# An antibody interface with Mth938-like domain-containing protein

The target, Mth938-like domain-containing protein: MAWEAGQGHYPYQATIDAYGDGGFRFAEMSHRGSLICLPSGMYAWHVEAAGDVTLVSLARVIESADNIDVLLIGMGPDIAAIPPEIRATLREKGVIVEAVSTGSAIRTYNVLLAENRAVGAALISVEKAR

The starting Fv, numbered sequentially along its heavy (H:) and light (L:) chains: VH: QVQLQQSGADLVRPGASVKLSCTASGFDLTKLMIHWVKQRPEQGLEWIGRIYAQKGGTKYAPKFQDKATLTADTSSNTAYLQLSSLTSEDTAVYYCGRKSKGISWGQGTTLTVSS VL: DIVMTQSQKLMSTSVGDRVSITCKASQIVNEMVAWYQQKPGQSPKPLIYLASTRHTGVPDRFTGSGSGTDFTLTINNVQSDDLADYFCLQSFSVPMTFGAGTKLELK

This is the structural model for those sequences.
Amino acid sequence: MAWEAGQGHYPYQATIDAYGDGGFRFAEMSHRGSLICLPSGMYAWHVEAAGDVTLVSLARVIESADNIDVLLIGMGPDIAAIPPEIRATLREKGVIVEAVSTGSAIRTYNVLLAENRAVGAALISVEKAR
Amino acid sequence: QVQLQQSGADLVRPGASVKLSCTASGFDLTKLMIHWVKQRPEQGLEWIGRIYAQKGGTKYAPKFQDKATLTADTSSNTAYLQLSSLTSEDTAVYYCGRKSKGISWGQGTTLTVSS
Amino acid sequence: DIVMTQSQKLMSTSVGDRVSITCKASQIVNEMVAWYQQKPGQSPKPLIYLASTRHTGVPDRFTGSGSGTDFTLTINNVQSDDLADYFCLQSFSVPMTFGAGTKLELK
Repeated sequence: MAWEAGQGHYPYQATIDAYGDGGFRFAEMSHRGSLICLPSGMYAWHVEAAGDVTLVSLARVIESADNIDVLLIGMGPDIAAIPPEIRATLREKGVIVEAVSTGSAIRTYNVLLAENRAVGAALISVEKAR
Repeated sequence: QVQLQQSGADLVRPGASVKLSCTASGFDLTKLMIHWVKQRPEQGLEWIGRIYAQKGGTKYAPKFQDKATLTADTSSNTAYLQLSSLTSEDTAVYYCGRKSKGISWGQGTTLTVSS
Repeated sequence: DIVMTQSQKLMSTSVGDRVSITCKASQIVNEMVAWYQQKPGQSPKPLIYLASTRHTGVPDRFTGSGSGTDFTLTINNVQSDDLADYFCLQSFSVPMTFGAGTKLELK
């Protein structure tokens, strides 16, 4: 994934095995940058900061709303507020949004995915794992 | 816009197997997560399981783990529920459903297991 | 498994009444509860998803409320077309589980 800079797509959903150093490790691969995780696969995400989390930057997630019940948004090293219209739009499509730190989002995402739940994640990369 | 068309009523003998179909129209099955439920008059609705056709991932309720098999044929845009070793307890209406905000169900297939 | 309990199996009502149908989860399910209406010979029709959001085309006399474990479907100004079975569904935990249903009939 990191070798396919900027536009990477891994066609299977995977748990996140490690994070930090500006990236994520999954499916025995390393990816630099932020990450979207959906039933359709793992995608590079160009968002680098909490302020860039918008309906536009989440378009790929919104397209998959019918296949997830819960979206975990990892807002970076600490939690941050998301625009209310994001929560409202996804709720109208039947998706509960949880916006937390990237580390917390990963932990919840991994548990739910291992339980074969309909879960997605949008994860802002961080330098240091917590 | 997405419609789930289920196969017609079926009458089968005890001990046999049956395969019920659920065809998606208006959407690509590889983008759907299909749920299956069983309804008997006095026992209500029971969730059998779900399948995500693109990934082939299945999850079953424990009660149905040895009774039901979920499969999908993406080329015909059809999901299947196979029921094995049929008994009179399998006489029910079976629904397939997909999430569209909440879950929306097909029209149902009546299965009668009779000697 | 999470048990969804609808304590009233049958409710008698009159056209114009306000009725409330309850559903209680044995564990926290947050807001991941849906309500369905079913008439004889028909598939379940979605009414409410995420505890309180009306499905497309559902009249506003149907309202859902609750979170956590206690959920209510309220029907204001009951119409004869509203006479049906009503049941809840939790989608928080696998296996998804349904309430046993509440039948609404004319008094």

All structures and outcomes here are computed predictions, untested by experiment.

## Around the target's Asp66 and Arg91

H:Arg98 in CDR-H3 forms a salt bridge with the target's Asp66, while L:Met32 in CDR-L1 packs against its Asp69, Val70 and Ile96. How does H:R98K/L:M32F affect predicted binding?

It impairs it, so the starting design remains the reference, the best so far. L:Phe32 covers the same patch, but H:Lys98 hardly reaches Asp66. The lost salt bridge is a plausible cause, though either replacement could contribute.

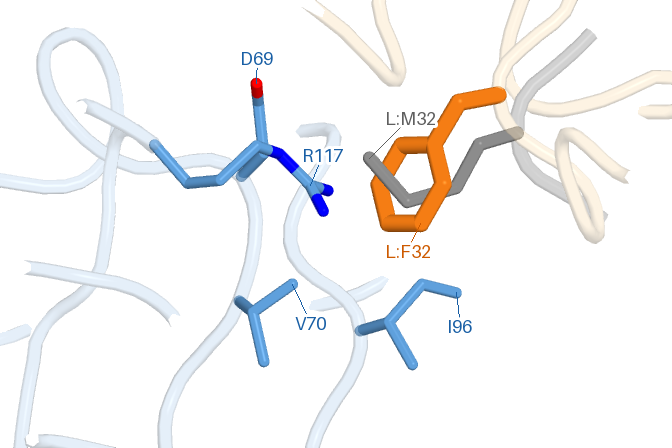
L:M32F beside the target's Asp69, Val70 and Ile96, with the old side chain gray, the new one orange and target residues blue. Only one of the repeated predictions is pictured each time, with dashes for its possible hydrogen bonds; a bond that most other predictions lack is treated as absent in the text.

In CDR-L2, L:Leu50 lies against the target's Arg91, Gly94 and Ile96, its backbone hydrogen-bonding to Arg91, which L:Ser52 only grazes. Would L:L50H/L:S52E make a poorer predicted binder?

Yes, a far poorer one, and it is dropped. No reliable pose emerges, so contacts cannot explain the loss.

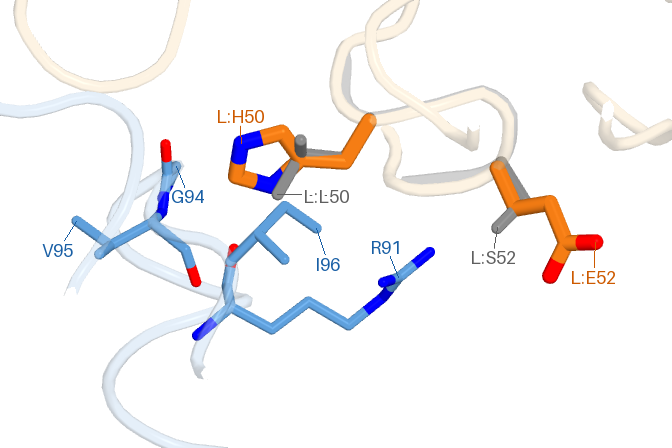
L:L50H/L:S52E overlaid on the reference pose, near the target's Arg91, Gly94 and Ile96.

H:Tyr52 in CDR-H2 rests on the target's Pro39. Framework residue L:Tyr49 lies against its Glu92 and Gly94 and hydrogen-bonds to the Glu92 backbone. Is H:Y52I/L:Y49F predicted to be better, worse or tied?

Far worse, and the reference stands. The candidate cannot be placed with confidence. Losing the heavy-chain ring or the light-chain hydroxyl might each be responsible.

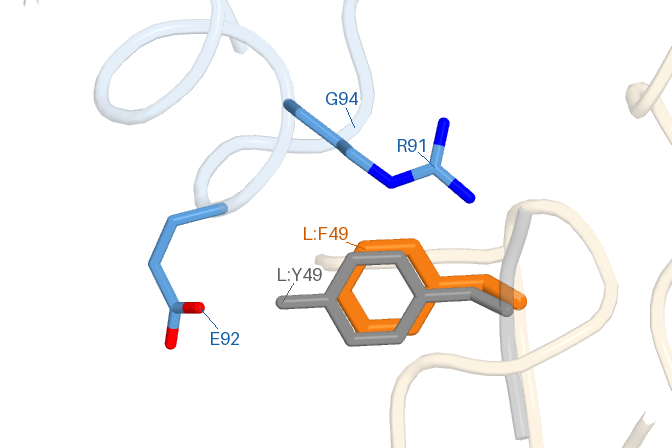
L:Y49F with the target's Arg91, Glu92 and Gly94.

H:Lys99 in CDR-H3 hydrogen-bonds to the target's backbone at Ala65, Ile68, Lys93 and Gly94. The backbone of L:Phe92 in CDR-L3 bonds to the target's Arg117. Is H:K99R/L:F92P a gain or a loss for predicted binding?

Seemingly a large loss, with no dependable pose, and it is discarded. Arginine may not fit a site suited to lysine's compact tip, and proline could distort CDR-L3.

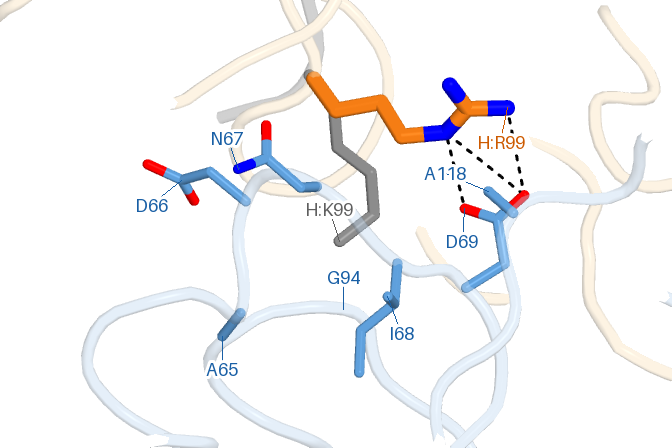
H:K99R among the target's Ala65, Asp66, Ile68, Asp69 and Gly94.

L:Thr53 in CDR-L2 just brushes the target's Arg91. What does L:T53D do to predicted binding?

It improves it, and this candidate becomes the reference. L:Asp53 forms a salt bridge with Arg91, a helix residue already paired with L:Glu31. The added charge pairing probably explains the gain.

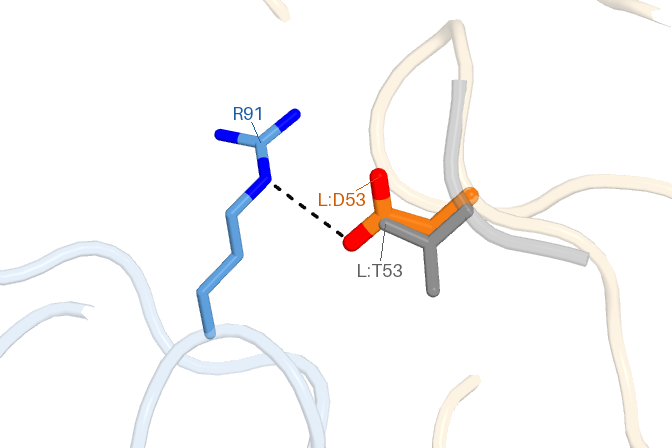
L:T53D next to the target's Arg91.

H:Lys99 bonds to the target's backbone around Ile68 and Gly94, and L:Asp53 now pairs with its Arg91. With H:K99D/L:D53K, would binding be expected to weaken?

Yes, greatly, and neither replacement is kept. With no trustworthy pose, the reason is a guess: aspartate cannot donate hydrogen bonds to backbone carbonyls, and lysine would face a like charge in Arg91.

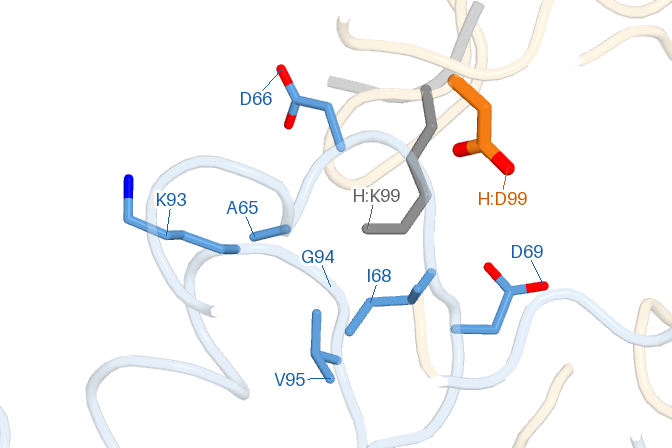
H:K99D overlaid on the reference pose, near the target's Ala65, Ile68, Lys93 and Gly94.

## The target's Asn116 loop and Glu92 helix

H:Lys59 in CDR-H2 leans on the target's Asn116. Is H:K59Q predicted to come out better, worse or level?

Better, making it the new reference. H:Gln59 keeps the packing and adds a hydrogen bond to the Asn116 backbone. Its neutral amide seems well suited to this loop.

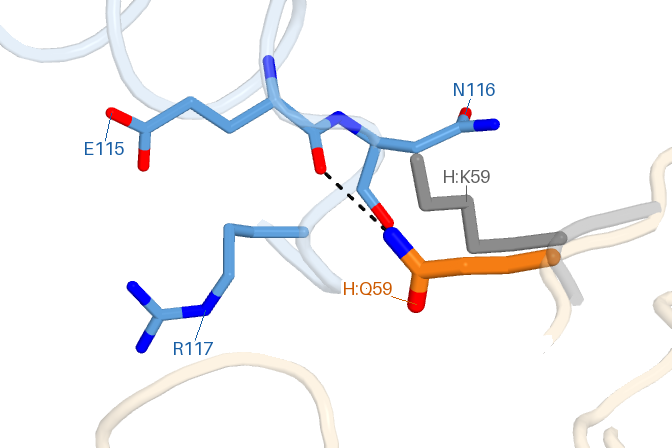
H:K59Q beside the target's Glu115, Asn116 and Arg117.

L:Tyr49 sits against the target's Glu92 and Gly94, bonding to the Glu92 backbone, while L:Asp53 pairs with its Arg91. Would you call L:Y49H/L:D53N a predicted gain or loss?

Apparently a large loss, so the reference is unchanged. L:His49 makes only glancing contact, and L:Asn53 trades the salt bridge for a hydrogen bond to the Arg91 backbone. Both probably loosen the hold on this helix.

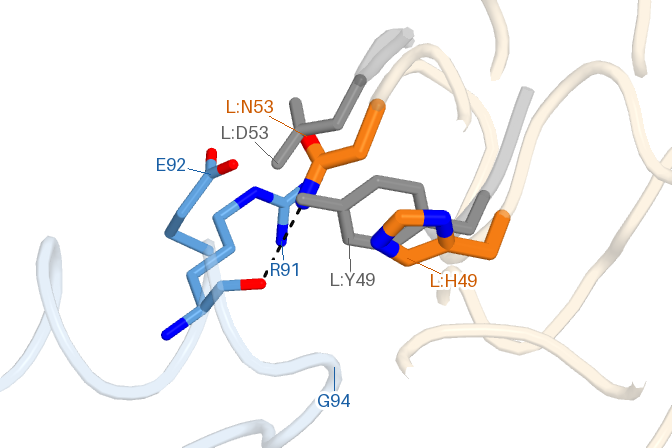
L:Y49H/L:D53N with the target's Arg91, Glu92 and Gly94.

## The heavy-chain loops and their light-chain neighbours

H:Met33 in CDR-H1 packs against the target's Asn67 and bonds to it through its own backbone. H:Lys55 in CDR-H2 skims the target's Pro11 and Tyr12. How would you characterise predicted binding with H:M33W/H:K55N?

Improved, and both replacements carry forward. H:Trp33 preserves the Asn67 contacts, and H:Asn55 settles against Tyr12. L:Phe92 and L:Val94 also gain packing on the target's Arg117 and Asn116, respectively. The fit appears closer, though the credit cannot be divided.

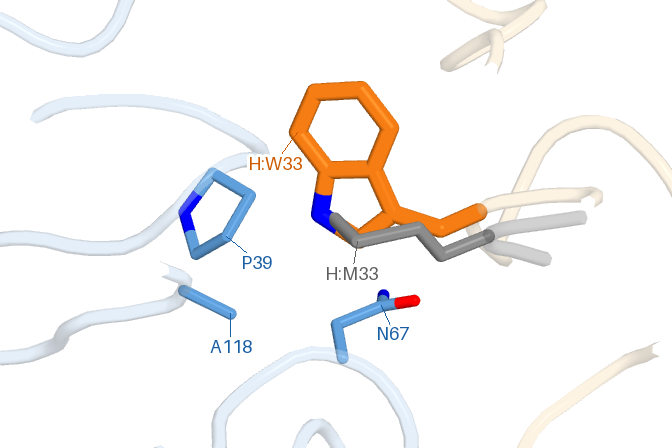
H:M33W near the target's Pro39, Asn67 and Ala118.

H:Lys101 in CDR-H3 forms a salt bridge with the target's Glu92. Suppose H:K101G were present: would predicted binding be poorer?

Yes, so lysine stays. Glycine leaves only faint contacts, and the missing charge pair is the likely cost, perhaps along with a floppier loop.

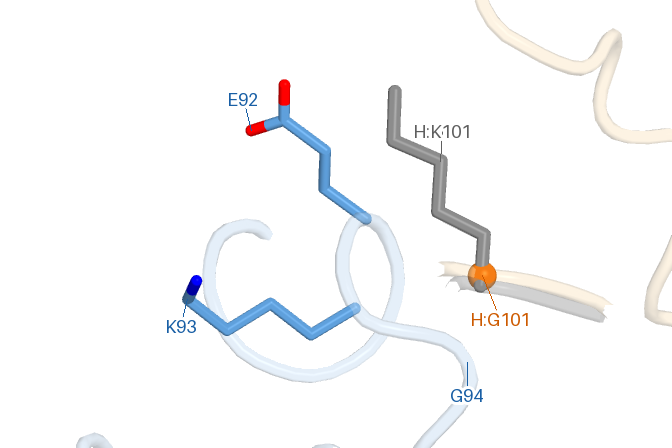
H:K101G beside the target's Glu92, Lys93 and Gly94.

H:Tyr52 now lies on the target's Pro39 and Ser40, while L:Phe92 packs against its Arg117 and bonds to it through the main chain. Does the prediction rate H:Y52F/L:F92Y better, worse or even?

Better, and it takes over as the reference. H:Phe52 extends its packing to Asn67, L:Tyr92 retains the Arg117 contacts, and H:Asn55 gains a hydrogen bond to the target's Pro11 backbone. Shedding the hydroxyl may let H:Phe52 sit closer, but neither replacement is tested alone.

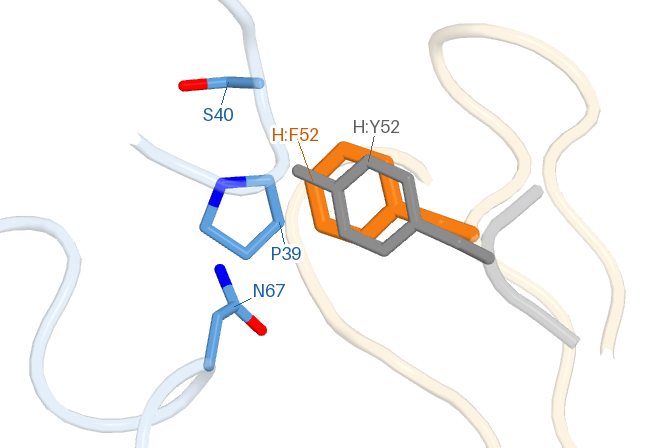
H:Y52F against the target's Pro39, Ser40 and Asn67.

H:Arg50 in CDR-H2 hydrogen-bonds to the target's Asn116 backbone, and L:Asp53 pairs with its Arg91. Is H:R50H/L:D53Q expected to gain or lose binding?

It seems to lose a great deal and is set aside. H:His50 makes no lasting contact, probably being too short, and neutral L:Gln53 touches Arg91 without a salt bridge.

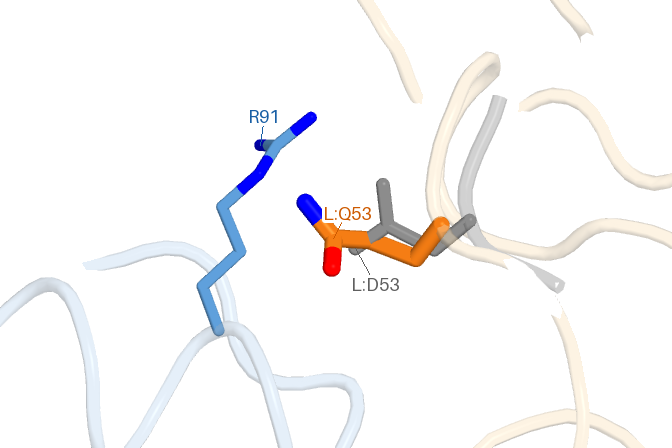
L:D53Q next to the target's Arg91.

H:Leu32 in CDR-H1 scarcely meets the target's Asp66 and Asn67, and H:Gly57 in CDR-H2 has no consistent contact. What is the predicted effect of H:L32H/H:G57V?

Improved binding, so both join the reference. H:His32 packs against Asp66 and H:Val57 against the target's Tyr12, although H:Lys99 loses its bond to the Ala65 backbone. Filling out the edges of the interface plausibly outweighs that loss.

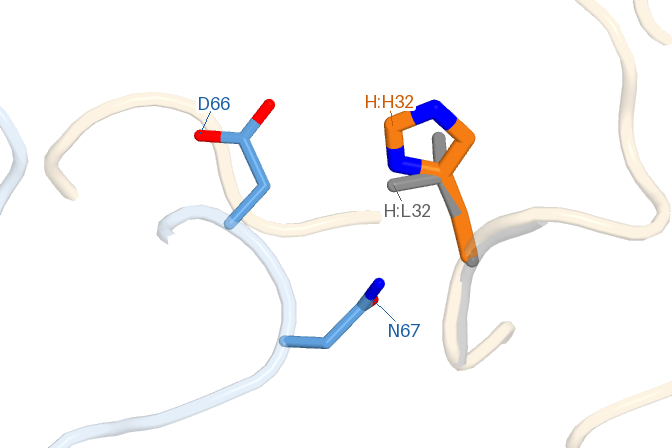
H:L32H with the target's Asp66 and Asn67.

H:Phe52 covers the target's Pro39, Ser40 and Asn67, while L:Met32 rests on its Asp69 and Val70. Would H:F52S/L:M32R leave a weaker binder in the model?

Yes, a much weaker one, and it is not kept. L:Arg32 gains a salt bridge with Asp69 and bonds to the target's backbone, but leaves Val70. H:Ser52 has no stable contact, and H:Arg98 loses its bridge to the target's Asp66. The new polar contacts apparently cannot make up for these losses.

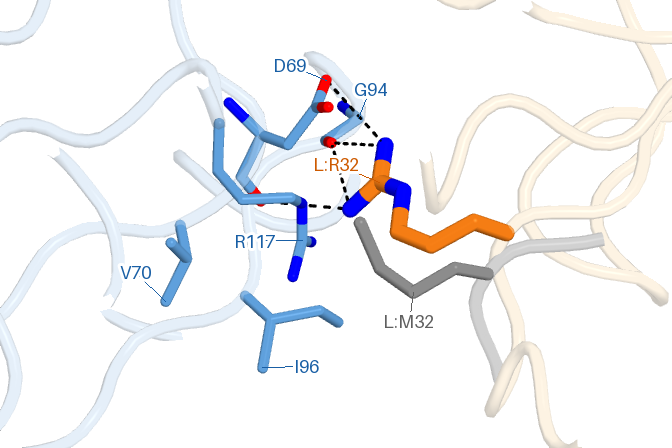
L:M32R near the target's Asp69, Val70 and Gly94.

H:Phe52 spans the target's Pro39, Ser40 and Asn67, and L:Leu50 packs against its Arg91, Gly94 and Ile96. Is H:F52H/L:L50Q better, worse or a tie in prediction?

Worse, and the reference holds. L:Gln50 keeps the packing and adds hydrogen bonds to the target's backbone at Arg91 and Val95, but H:His52 retains only Ser40. Reduced coverage by the smaller ring, or a polar group against Ile96, may be the cost.

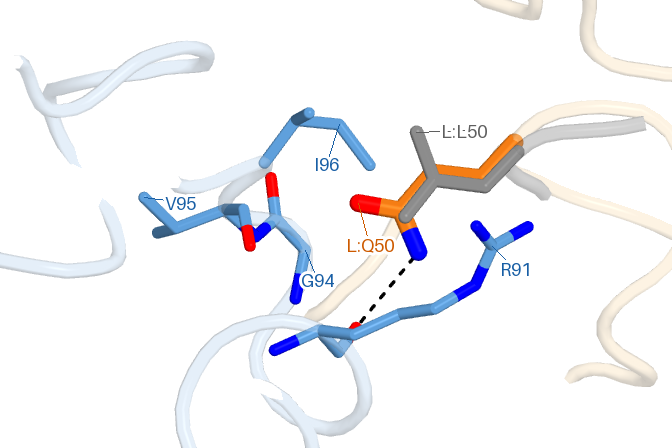
L:L50Q among the target's Arg91, Gly94, Val95 and Ile96.

## What the target wants from a binder

The best design combines H:L32H/H:M33W/H:Y52F/H:K55N/H:G57V/H:K59Q with L:T53D/L:F92Y. It has a confidently modelled interface and is predicted to bind far better than the start.

Its sequence: VH: QVQLQQSGADLVRPGASVKLSCTASGFDLTKHWIHWVKQRPEQGLEWIGRIFAQNGVTQYAPKFQDKATLTADTSSNTAYLQLSSLTSEDTAVYYCGRKSKGISWGQGTTLTVSS VL: DIVMTQSQKLMSTSVGDRVSITCKASQIVNEMVAWYQQKPGQSPKPLIYLASDRHTGVPDRFTGSGSGTDFTLTINNVQSDDLADYFCLQSYSVPMTFGAGTKLELK

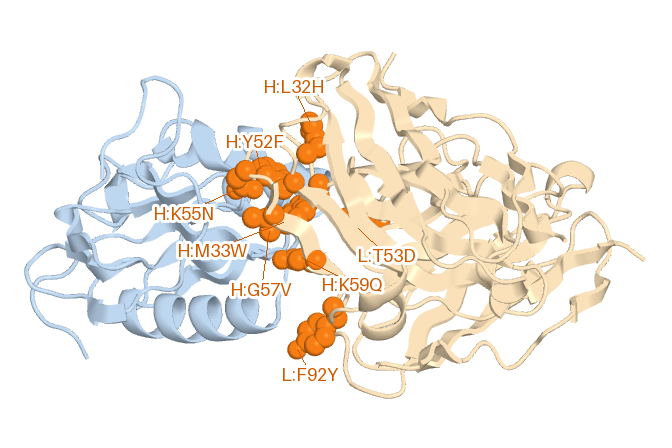
The final complex, with the target pale blue, the binder pale orange and side chains that differ from the start as orange spheres.

The predictions favor matched charges on the target's helices: L:Glu31 and L:Asp53 for Arg91, H:Lys101 for Glu92, and H:Arg98 for Asp66. They favor hydrogen-bond donors that reach its backbone, with H:Lys99 at Ile68 and Gly94, L:Tyr49 at Glu92, and H:Arg50 at Asn116. Neutral H:Gln59 is preferred to lysine beside that last loop.

For packing, they favor aromatic H:Trp33 and H:Phe52 over the target's Pro39 and Asn67, and nonpolar L:Met32 and L:Leu50 by its Val70 and Ile96. At the edges, H:His32 meets Asp66, H:Asn55 and H:Val57 meet Tyr12, and L:Tyr92 meets Arg117.

They disfavor removing the charge of L:Asp53 or H:Lys101, shrinking the ring at H:52, replacing H:Lys99 or L:Tyr49, and giving up packing for extra polar bonds. Of these warnings, only the one for H:Lys101 rests on a lone replacement; the others are inferred from pairs.